Designing an antibody against a plant cupin domain

The starting design is an antibody Fv that sits mainly on the strands of its target, an (S)-ureidoglycine aminohydrolase cupin domain-containing protein from flowering plants. Every structure and binding effect here is inferred by computation, and none has been observed.

Target: MAPKGPSRHGAPFAVNRWGCPPSKFPWTYSAKETCYLLKGKVKVYPEGSADEYVEIKAGDFVVFPKGMSCTWDVSETVDKHYNFE

Starting design: VH: DVQLQESGPSLVKPSQTLSLTCSVTGDSITRHFYSWIRKFPGNRLEYMGYVHGFDNIYYNPSLKSRISITRDTSKNQYYLDLNSVTTEDTATYYCANDLGLYWGQGTLVTVSA VL: DIVLTQSPATLSVTPGNSVSLSCRASQSVEKRLHWYQQKSHESPRLLIKYATERESGIPSRFSGSGSGTDFTLSINSVETEDFGMYFCQQVEDMPPTFGGGTKLEIK

The predicted pose of the binder on its target:
Amino acid sequence: MAPKGPSRHGAPFAVNRWGCPPSKFPWTYSAKETCYLLKGKVKVYPEGSADEYVEIKAGDFVVFPKGMSCTWDVSETVDKHYNFE
Amino acid sequence: DVQLQESGPSLVKPSQTLSLTCSVTGDSITRHFYSWIRKFPGNRLEYMGYVHGFDNIYYNPSLKSRISITRDTSKNQYYLDLNSVTTEDTATYYCANDLGLYWGQGTLVTVSA
Amino acid sequence: DIVLTQSPATLSVTPGNSVSLSCRASQSVEKRLHWYQQKSHESPRLLIKYATERESGIPSRFSGSGSGTDFTLSINSVETEDFGMYFCQQVEDMPPTFGGGTKLEIK
């Protein structure tokens, strides 16, 4: 949980941000997450799906439902803004 | 620049819980995930797990029921608890950012009666 | 788990000579492999990330090559400060795993 900022780049302190370099790891959303990807490229594989994925890249706006489990396969360093509900 | 520093006891008795703290300075621990890694005598390295958010935790299956990784964002710290230790858990414990790119100084923990 | 096998276990070299250290993965890790140096009583120092990308501040005598299962760390004209342990790490599949290390020592 983190406070909302007044703009994507306008506040030095009020933006939920997260990032990582290329890597592959599991991820679970305990709350609905709204995500805007500033940088990067990632394939998101829903749990139970070995070959099905959604590719998310810089500029994309994505909503992940509460309770979703997945694997992130990051191919380019990601930097995202996010909010929970 | 981001700096990581481990702290905790250097001696733990068998069957007790090993508890360590990683203090992070230079950035918020909410901006990345952070790891624990250990190095055994004889130079074998083992990735233990990471933490980000309260539902995005990974534990190496080899440590499954014994490991707990938690964080306190107000202190910018994250923690390792390893239960029911034996002498086989004697190792240098490191905190690291992400999956291990940049490491703290390390702290030697000896498990001995 | 992906097993990383490093060879040789120990490499004796006279300063000024060049060496190559091997890391072999039990299955493809594409280019998601890192190389670290660790000297006695120090933490691991990142040398090469993603198989070939030299970390900022690392001398140019260090280079990495390979993709898939076979990776090499090369040190051209070894200096006395280069002696110590070298580890590879894969981050393609969880859990990340490490090689057993190569000890580089003075001949």

Binder residues are marked HC (heavy chain) or LC (light chain), and unmarked residues are the target's. Numbering runs sequentially along each chain. HC Phe33, Tyr50 and His52 share a patch formed by Trp18, Cys20, Phe25 and Trp27. HC CDR3 rests on Pro21, while LC Arg32 makes a salt bridge with Asp73.

1. Consider HC F33G with HC Y58F. HC Phe33 packs against Trp18, Cys20 and Phe25, and HC Tyr58 grazes Pro26. Does the pair raise, lower or preserve binding? It lowers predicted binding sharply, and no reliable pose emerges. Glycine probably leaves the hydrophobic patch uncovered, though neither swap is tested alone.

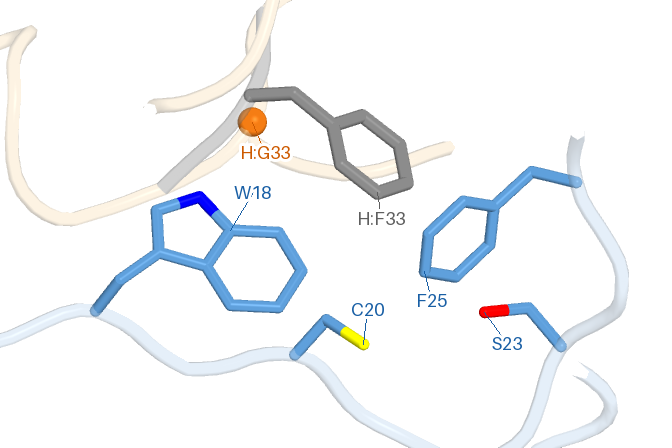
HC F33G beside Trp18, Cys20 and Phe25, with the old side chain gray, the new one orange and target residues blue. Only one of the repeated predictions is pictured each time, with dashes for its possible hydrogen bonds; the text counts only contacts that most of the models share.

2. HC Asp55 hydrogen-bonds to Ser30, and HC Tyr58 brushes Pro26. Are HC D55I and HC Y58E likely to hurt the interaction? Yes, the prediction is far worse, with no dependable pose. Isoleucine cannot make that bond, and glutamate brings charge near a proline; either might contribute.

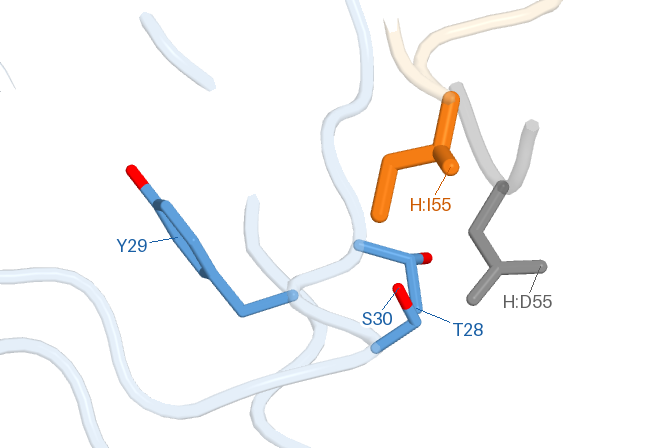
HC D55I near Thr28, Tyr29 and Ser30.

3. HC Thr30 skims Arg17, Trp18 and Tyr82, while HC Tyr50 lies against Phe25 and bonds to the Pro26 backbone. Should HC T30Q with HC Y50R count as a gain? No, it is predicted to lose heavily, and its placement is uncertain. A flexible, charged arginine may be a poor substitute for a ring against Phe25.

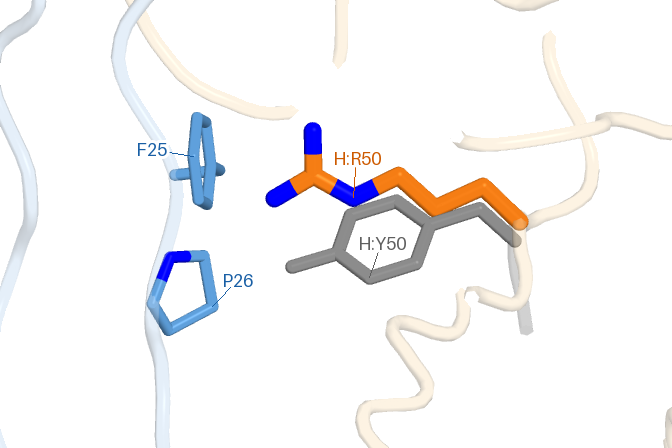
HC Y50R near Phe25 and Pro26.

4. Now take HC T30S, at that same lightly touching position, and HC F54H, where phenylalanine only grazes Ser30. How does this compare with the best design so far? It is predicted to bind better, and both swaps are kept. HC His54 packs against Trp18, Trp27, Tyr82 and Phe84 and hydrogen-bonds to Glu33 and Lys80, although HC Asp55 lets go of Ser30. HC Ser30 makes little contact, so the likelier cause is histidine, a polar ring suited to a site both aromatic and charged.

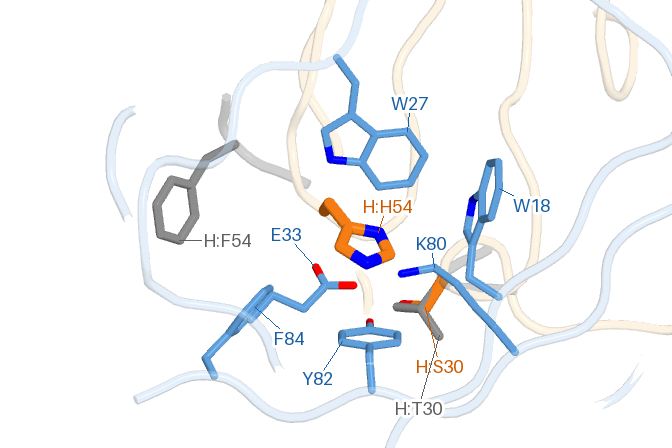
HC F54H and HC T30S, with Trp18, Trp27, Glu33, Lys80, Tyr82 and Phe84.

5. Consider HC G53Y with LC V91M. The glycine hardly reaches Trp18 and Tyr82, and the valine hardly reaches Ser23 and Lys24. Does binding rise, fall or hold? It rises in the prediction, and both swaps carry forward. HC Tyr53 packs among Trp18, Trp27, Tyr82 and Phe84 and bonds to Glu33 and Lys80, taking over some contacts from HC His54. LC Met91 touches only lightly, so filling this pocket probably matters more.

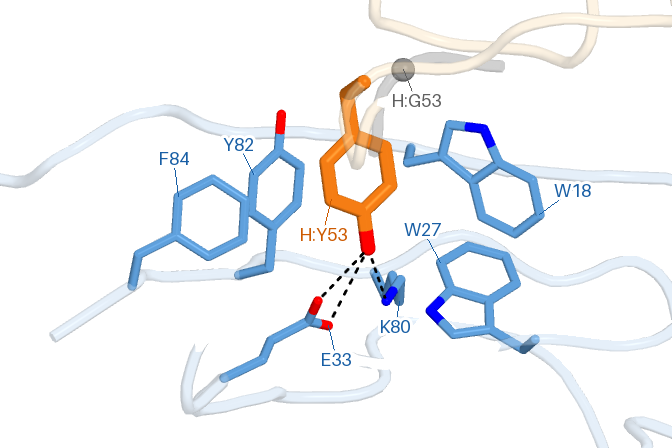
HC G53Y among Trp18, Trp27, Glu33, Lys80, Tyr82 and Phe84.

6. HC Arg31 lies against the similarly charged Arg17 and makes a backbone hydrogen bond with Gly19. Will HC R31E hurt? No, it should help, according to the model, and it is kept. Glutamate preserves both contacts and presumably relieves the repulsion, though no salt bridge appears. Elsewhere, HC Phe33 reaches Trp27, and LC Tyr50 loses its bond to the Pro22 backbone.

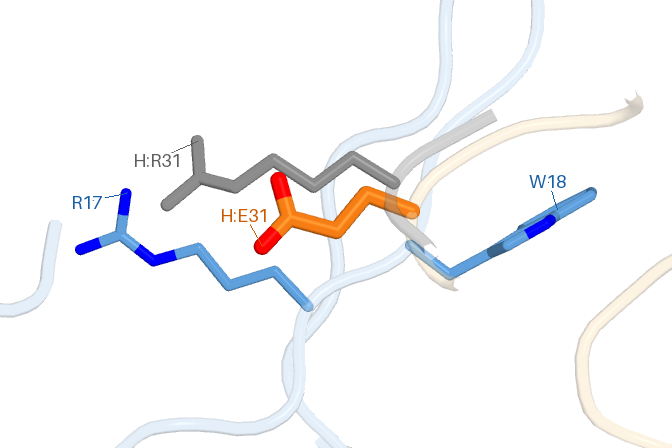
HC R31E beside Arg17 and Trp18.

7. HC Tyr53 fills the pocket, and HC Asp98 rests on Pro21. Is HC Y53G with HC D98N a gain? No, it loses predicted binding. HC Asn98 still meets Pro21, but glycine gives up nearly all the tyrosine's contacts. HC His54 picks up Trp18 and Tyr82, which may cushion the loss.

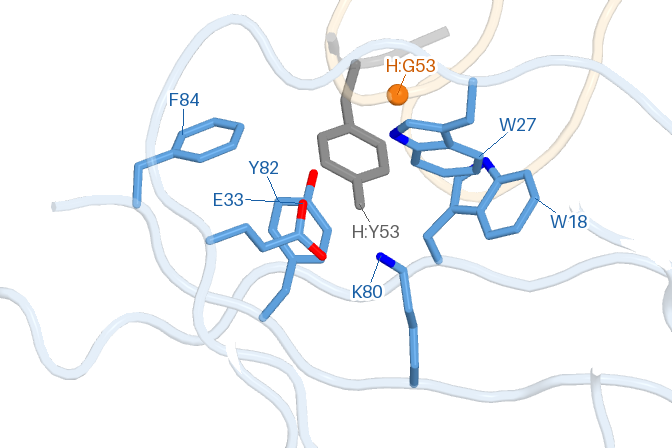
HC Y53G with Trp18, Trp27, Glu33, Lys80, Tyr82 and Phe84.

8. Pair HC Y53G with HC H54P, replacing a histidine that bonds to Ser30 and Glu33 and packs against Trp27, Tyr29 and Phe84. How does the binder compare? Its computed binding is far worse, and no trustworthy pose is found. Proline likely cannot cover for the missing tyrosine, and it may also distort the loop.

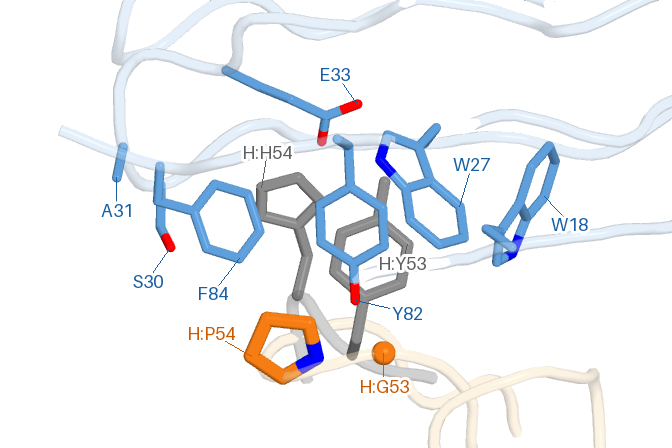
HC H54P and HC Y53G near Trp18, Trp27, Ser30, Glu33, Tyr82 and Phe84.

9. Consider HC F33V with HC L101Y. The phenylalanine spans Trp18, Cys20, Phe25 and Trp27, and the leucine touches Pro21. What happens to binding? It is predicted to fall steeply, with no settled pose. Valine may be too short for the patch, or tyrosine too bulky beside Pro21.

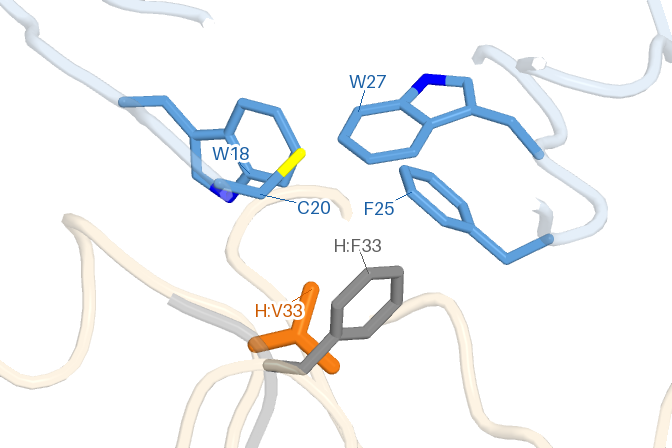
HC F33V beside Trp18, Cys20, Phe25 and Trp27.

10. HC Asn56 bonds to the Thr28 backbone, and LC Glu92 forms a salt bridge with Lys24. Would HC N56D and LC E92R do harm? Yes, the model suggests severe harm and cannot place the binder confidently. Aspartate lacks asparagine's hydrogen-bond donor, and arginine would face a like charge, so both are plausible causes.

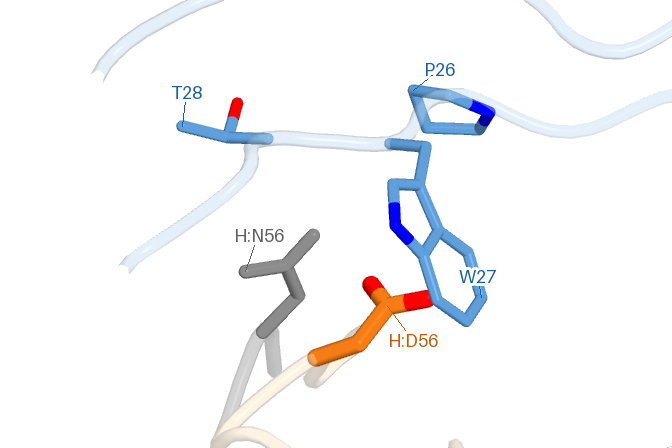
HC N56D near Pro26, Trp27 and Thr28.

11. HC Glu31 sits against Arg17, and LC Tyr50 against Pro22. Should HC E31R with LC Y50D count as a gain? Yes, predicted binding improves, and both swaps are kept. The like-charge pairing with Arg17 returns, and LC Asp50 still touches Pro22. This design differs from that of trial 5 only by LC Y50D, so the credit goes there, although the contacts do not explain why.

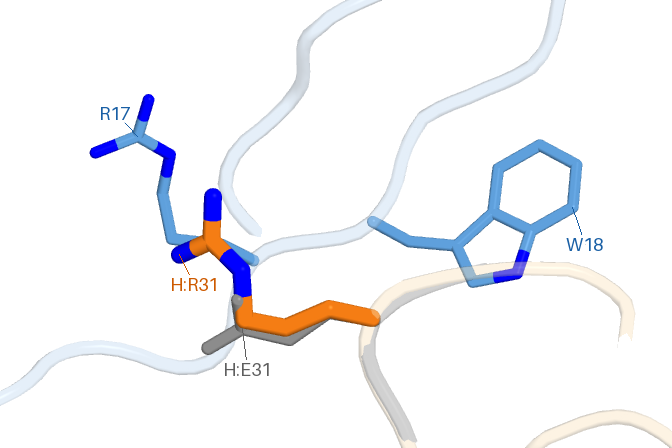
HC E31R beside Arg17 and Trp18.

12. HC Y53Q replaces the pocket tyrosine, and LC E92Q a glutamate that now only brushes Lys24. How does this stand against the best design so far? It is predicted to bind worse. HC Gln53 keeps both hydrogen bonds and touches all four aromatics, but no longer packs against Glu33 and Lys80. LC Gln92 stays peripheral, which suggests that the ring's bulk is missed.

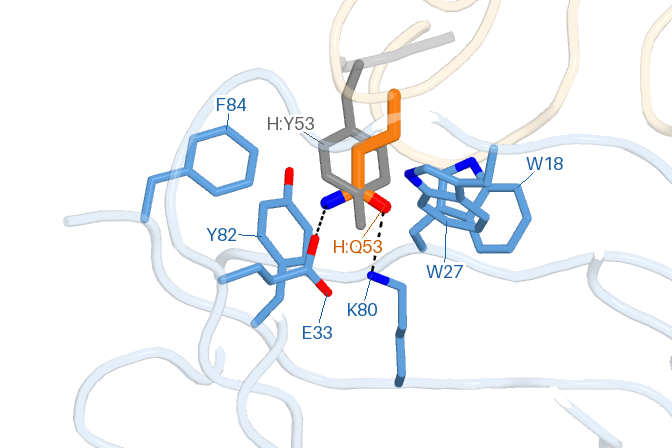
HC Y53Q among Trp18, Trp27, Glu33, Lys80, Tyr82 and Phe84.

13. Consider HC Y53G with HC H54F, returning both residues that bond to Glu33 to their starting forms. Is binding raised, lowered or preserved? The model lowers it greatly. Glycine makes no lasting contact, and phenylalanine just skims Phe84. The larger drop than in trial 7 suggests that histidine has value of its own.

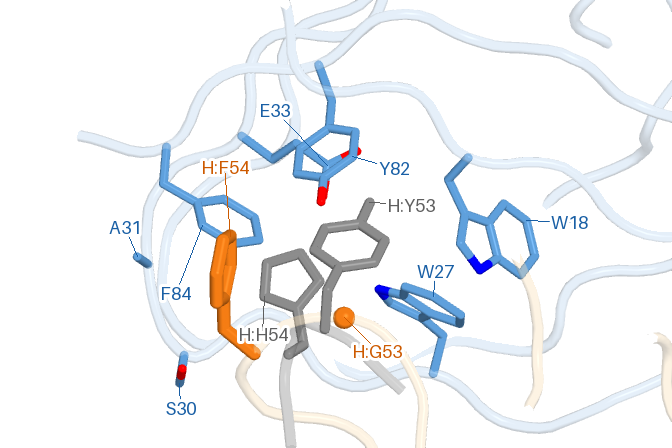
HC H54F and HC Y53G near Trp18, Trp27, Ser30, Glu33, Tyr82 and Phe84.

14. HC F33W enlarges the ring on the hydrophobic patch, and HC Y53D puts an acid in place of the pocket tyrosine. Is that likely to hurt? Yes, predicted binding is much weaker. Tryptophan keeps the patch except for Cys20, while aspartate only bonds to Tyr82. A short acid probably leaves the pocket unfilled and may be repelled by Glu33.

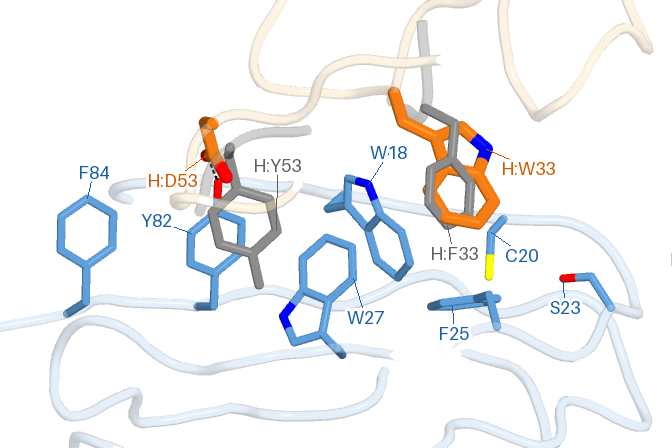
HC Y53D and HC F33W, with Trp18, Cys20, Phe25, Trp27, Tyr82 and Phe84.

15. HC Asp98 touches Pro21, and LC Glu92 grazes Lys24. Is HC D98F with LC E92Q a gain? No, the computed loss is large. HC Phe98 meets Cys20 and Phe25 instead, and HC Arg31 trades its backbone bond with Gly19 for a bond to Tyr82. The bulky ring seems to shift the binder on the target.

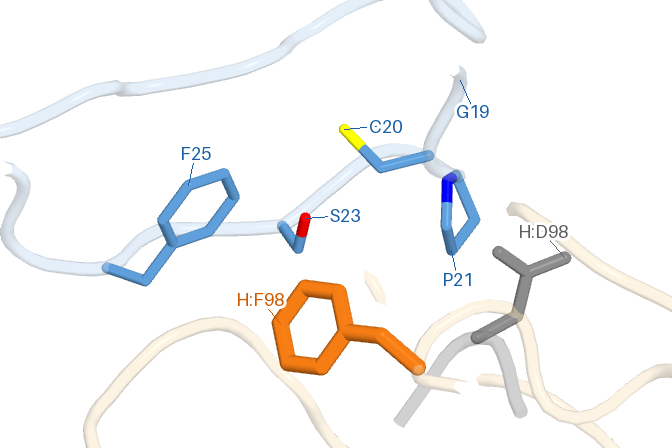
HC D98F near Gly19, Cys20, Pro21 and Phe25.

16. HC F33Y adds a hydroxyl at the hydrophobic patch. LC R32A removes an arginine that touches Pro22 and Ser23, pairs with Asp73 and bonds to the Val74 backbone. How does the binder fare? Far worse in the prediction, with no convincing pose. The lost salt bridge, a buried hydroxyl or both could be responsible.

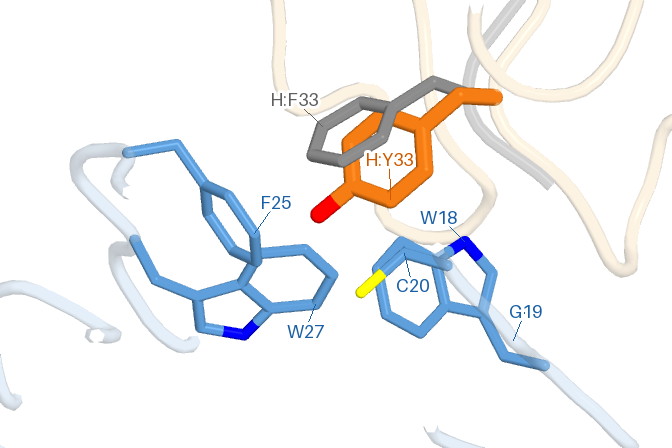
HC F33Y near Trp18, Cys20, Phe25 and Trp27.

17. Consider HC R31N, beside Arg17, with HC Y53K, in the pocket the tyrosine fills. Does binding rise, fall or hold? It is expected to fall a long way, and the pose is unresolved. Since HC position 31 accepts either charge, suspicion rests on lysine, which lacks a ring and would approach Lys80.

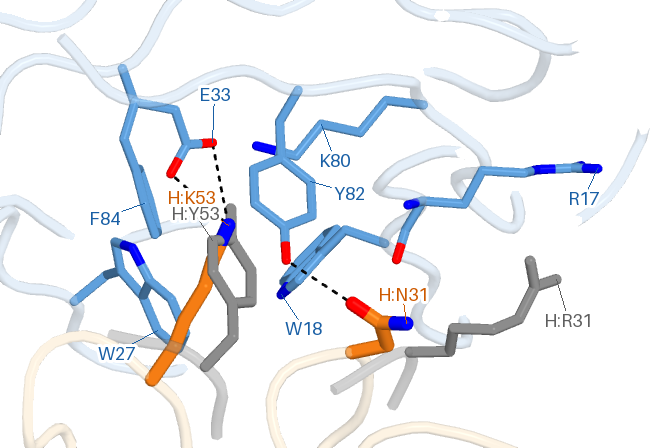
HC Y53K and HC R31N, with Arg17, Trp18, Trp27, Glu33, Lys80, Tyr82 and Phe84.

The best design overall comes from trial 11 and carries HC T30S, G53Y and F54H with LC Y50D and V91M. Its predicted binding is far better than the start's, and its interface is modelled with confidence.

Final design: VH: DVQLQESGPSLVKPSQTLSLTCSVTGDSISRHFYSWIRKFPGNRLEYMGYVHYHDNIYYNPSLKSRISITRDTSKNQYYLDLNSVTTEDTATYYCANDLGLYWGQGTLVTVSA VL: DIVLTQSPATLSVTPGNSVSLSCRASQSVEKRLHWYQQKSHESPRLLIKDATERESGIPSRFSGSGSGTDFTLSINSVETEDFGMYFCQQMEDMPPTFGGGTKLEIK

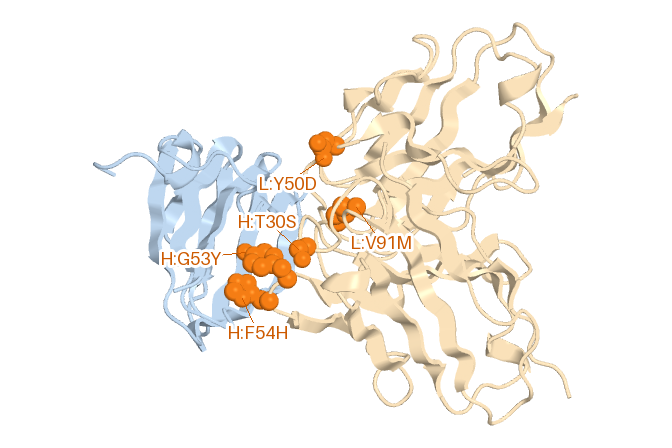
The whole final complex, with the target pale blue, the binder pale orange and the changed side chains as orange spheres.

What does this target want? The predictions favor rings that can also hydrogen-bond: HC Tyr53 among Trp18, Trp27, Tyr82 and Phe84, reaching Glu33 and Lys80, and HC His54 beside it, bonding to Ser30 and Glu33. They also favor aspartate over tyrosine at LC position 50, while HC position 31 keeps its backbone bond to Gly19 with either charge.

On the evidence of paired swaps, they favor retaining HC Phe33 on the hydrophobic patch, HC Asn56 against the Thr28 backbone and LC Arg32 opposite Asp73. They argue against small or charged residues at HC position 53, proline or phenylalanine at HC position 54, and a bulky ring at HC position 98.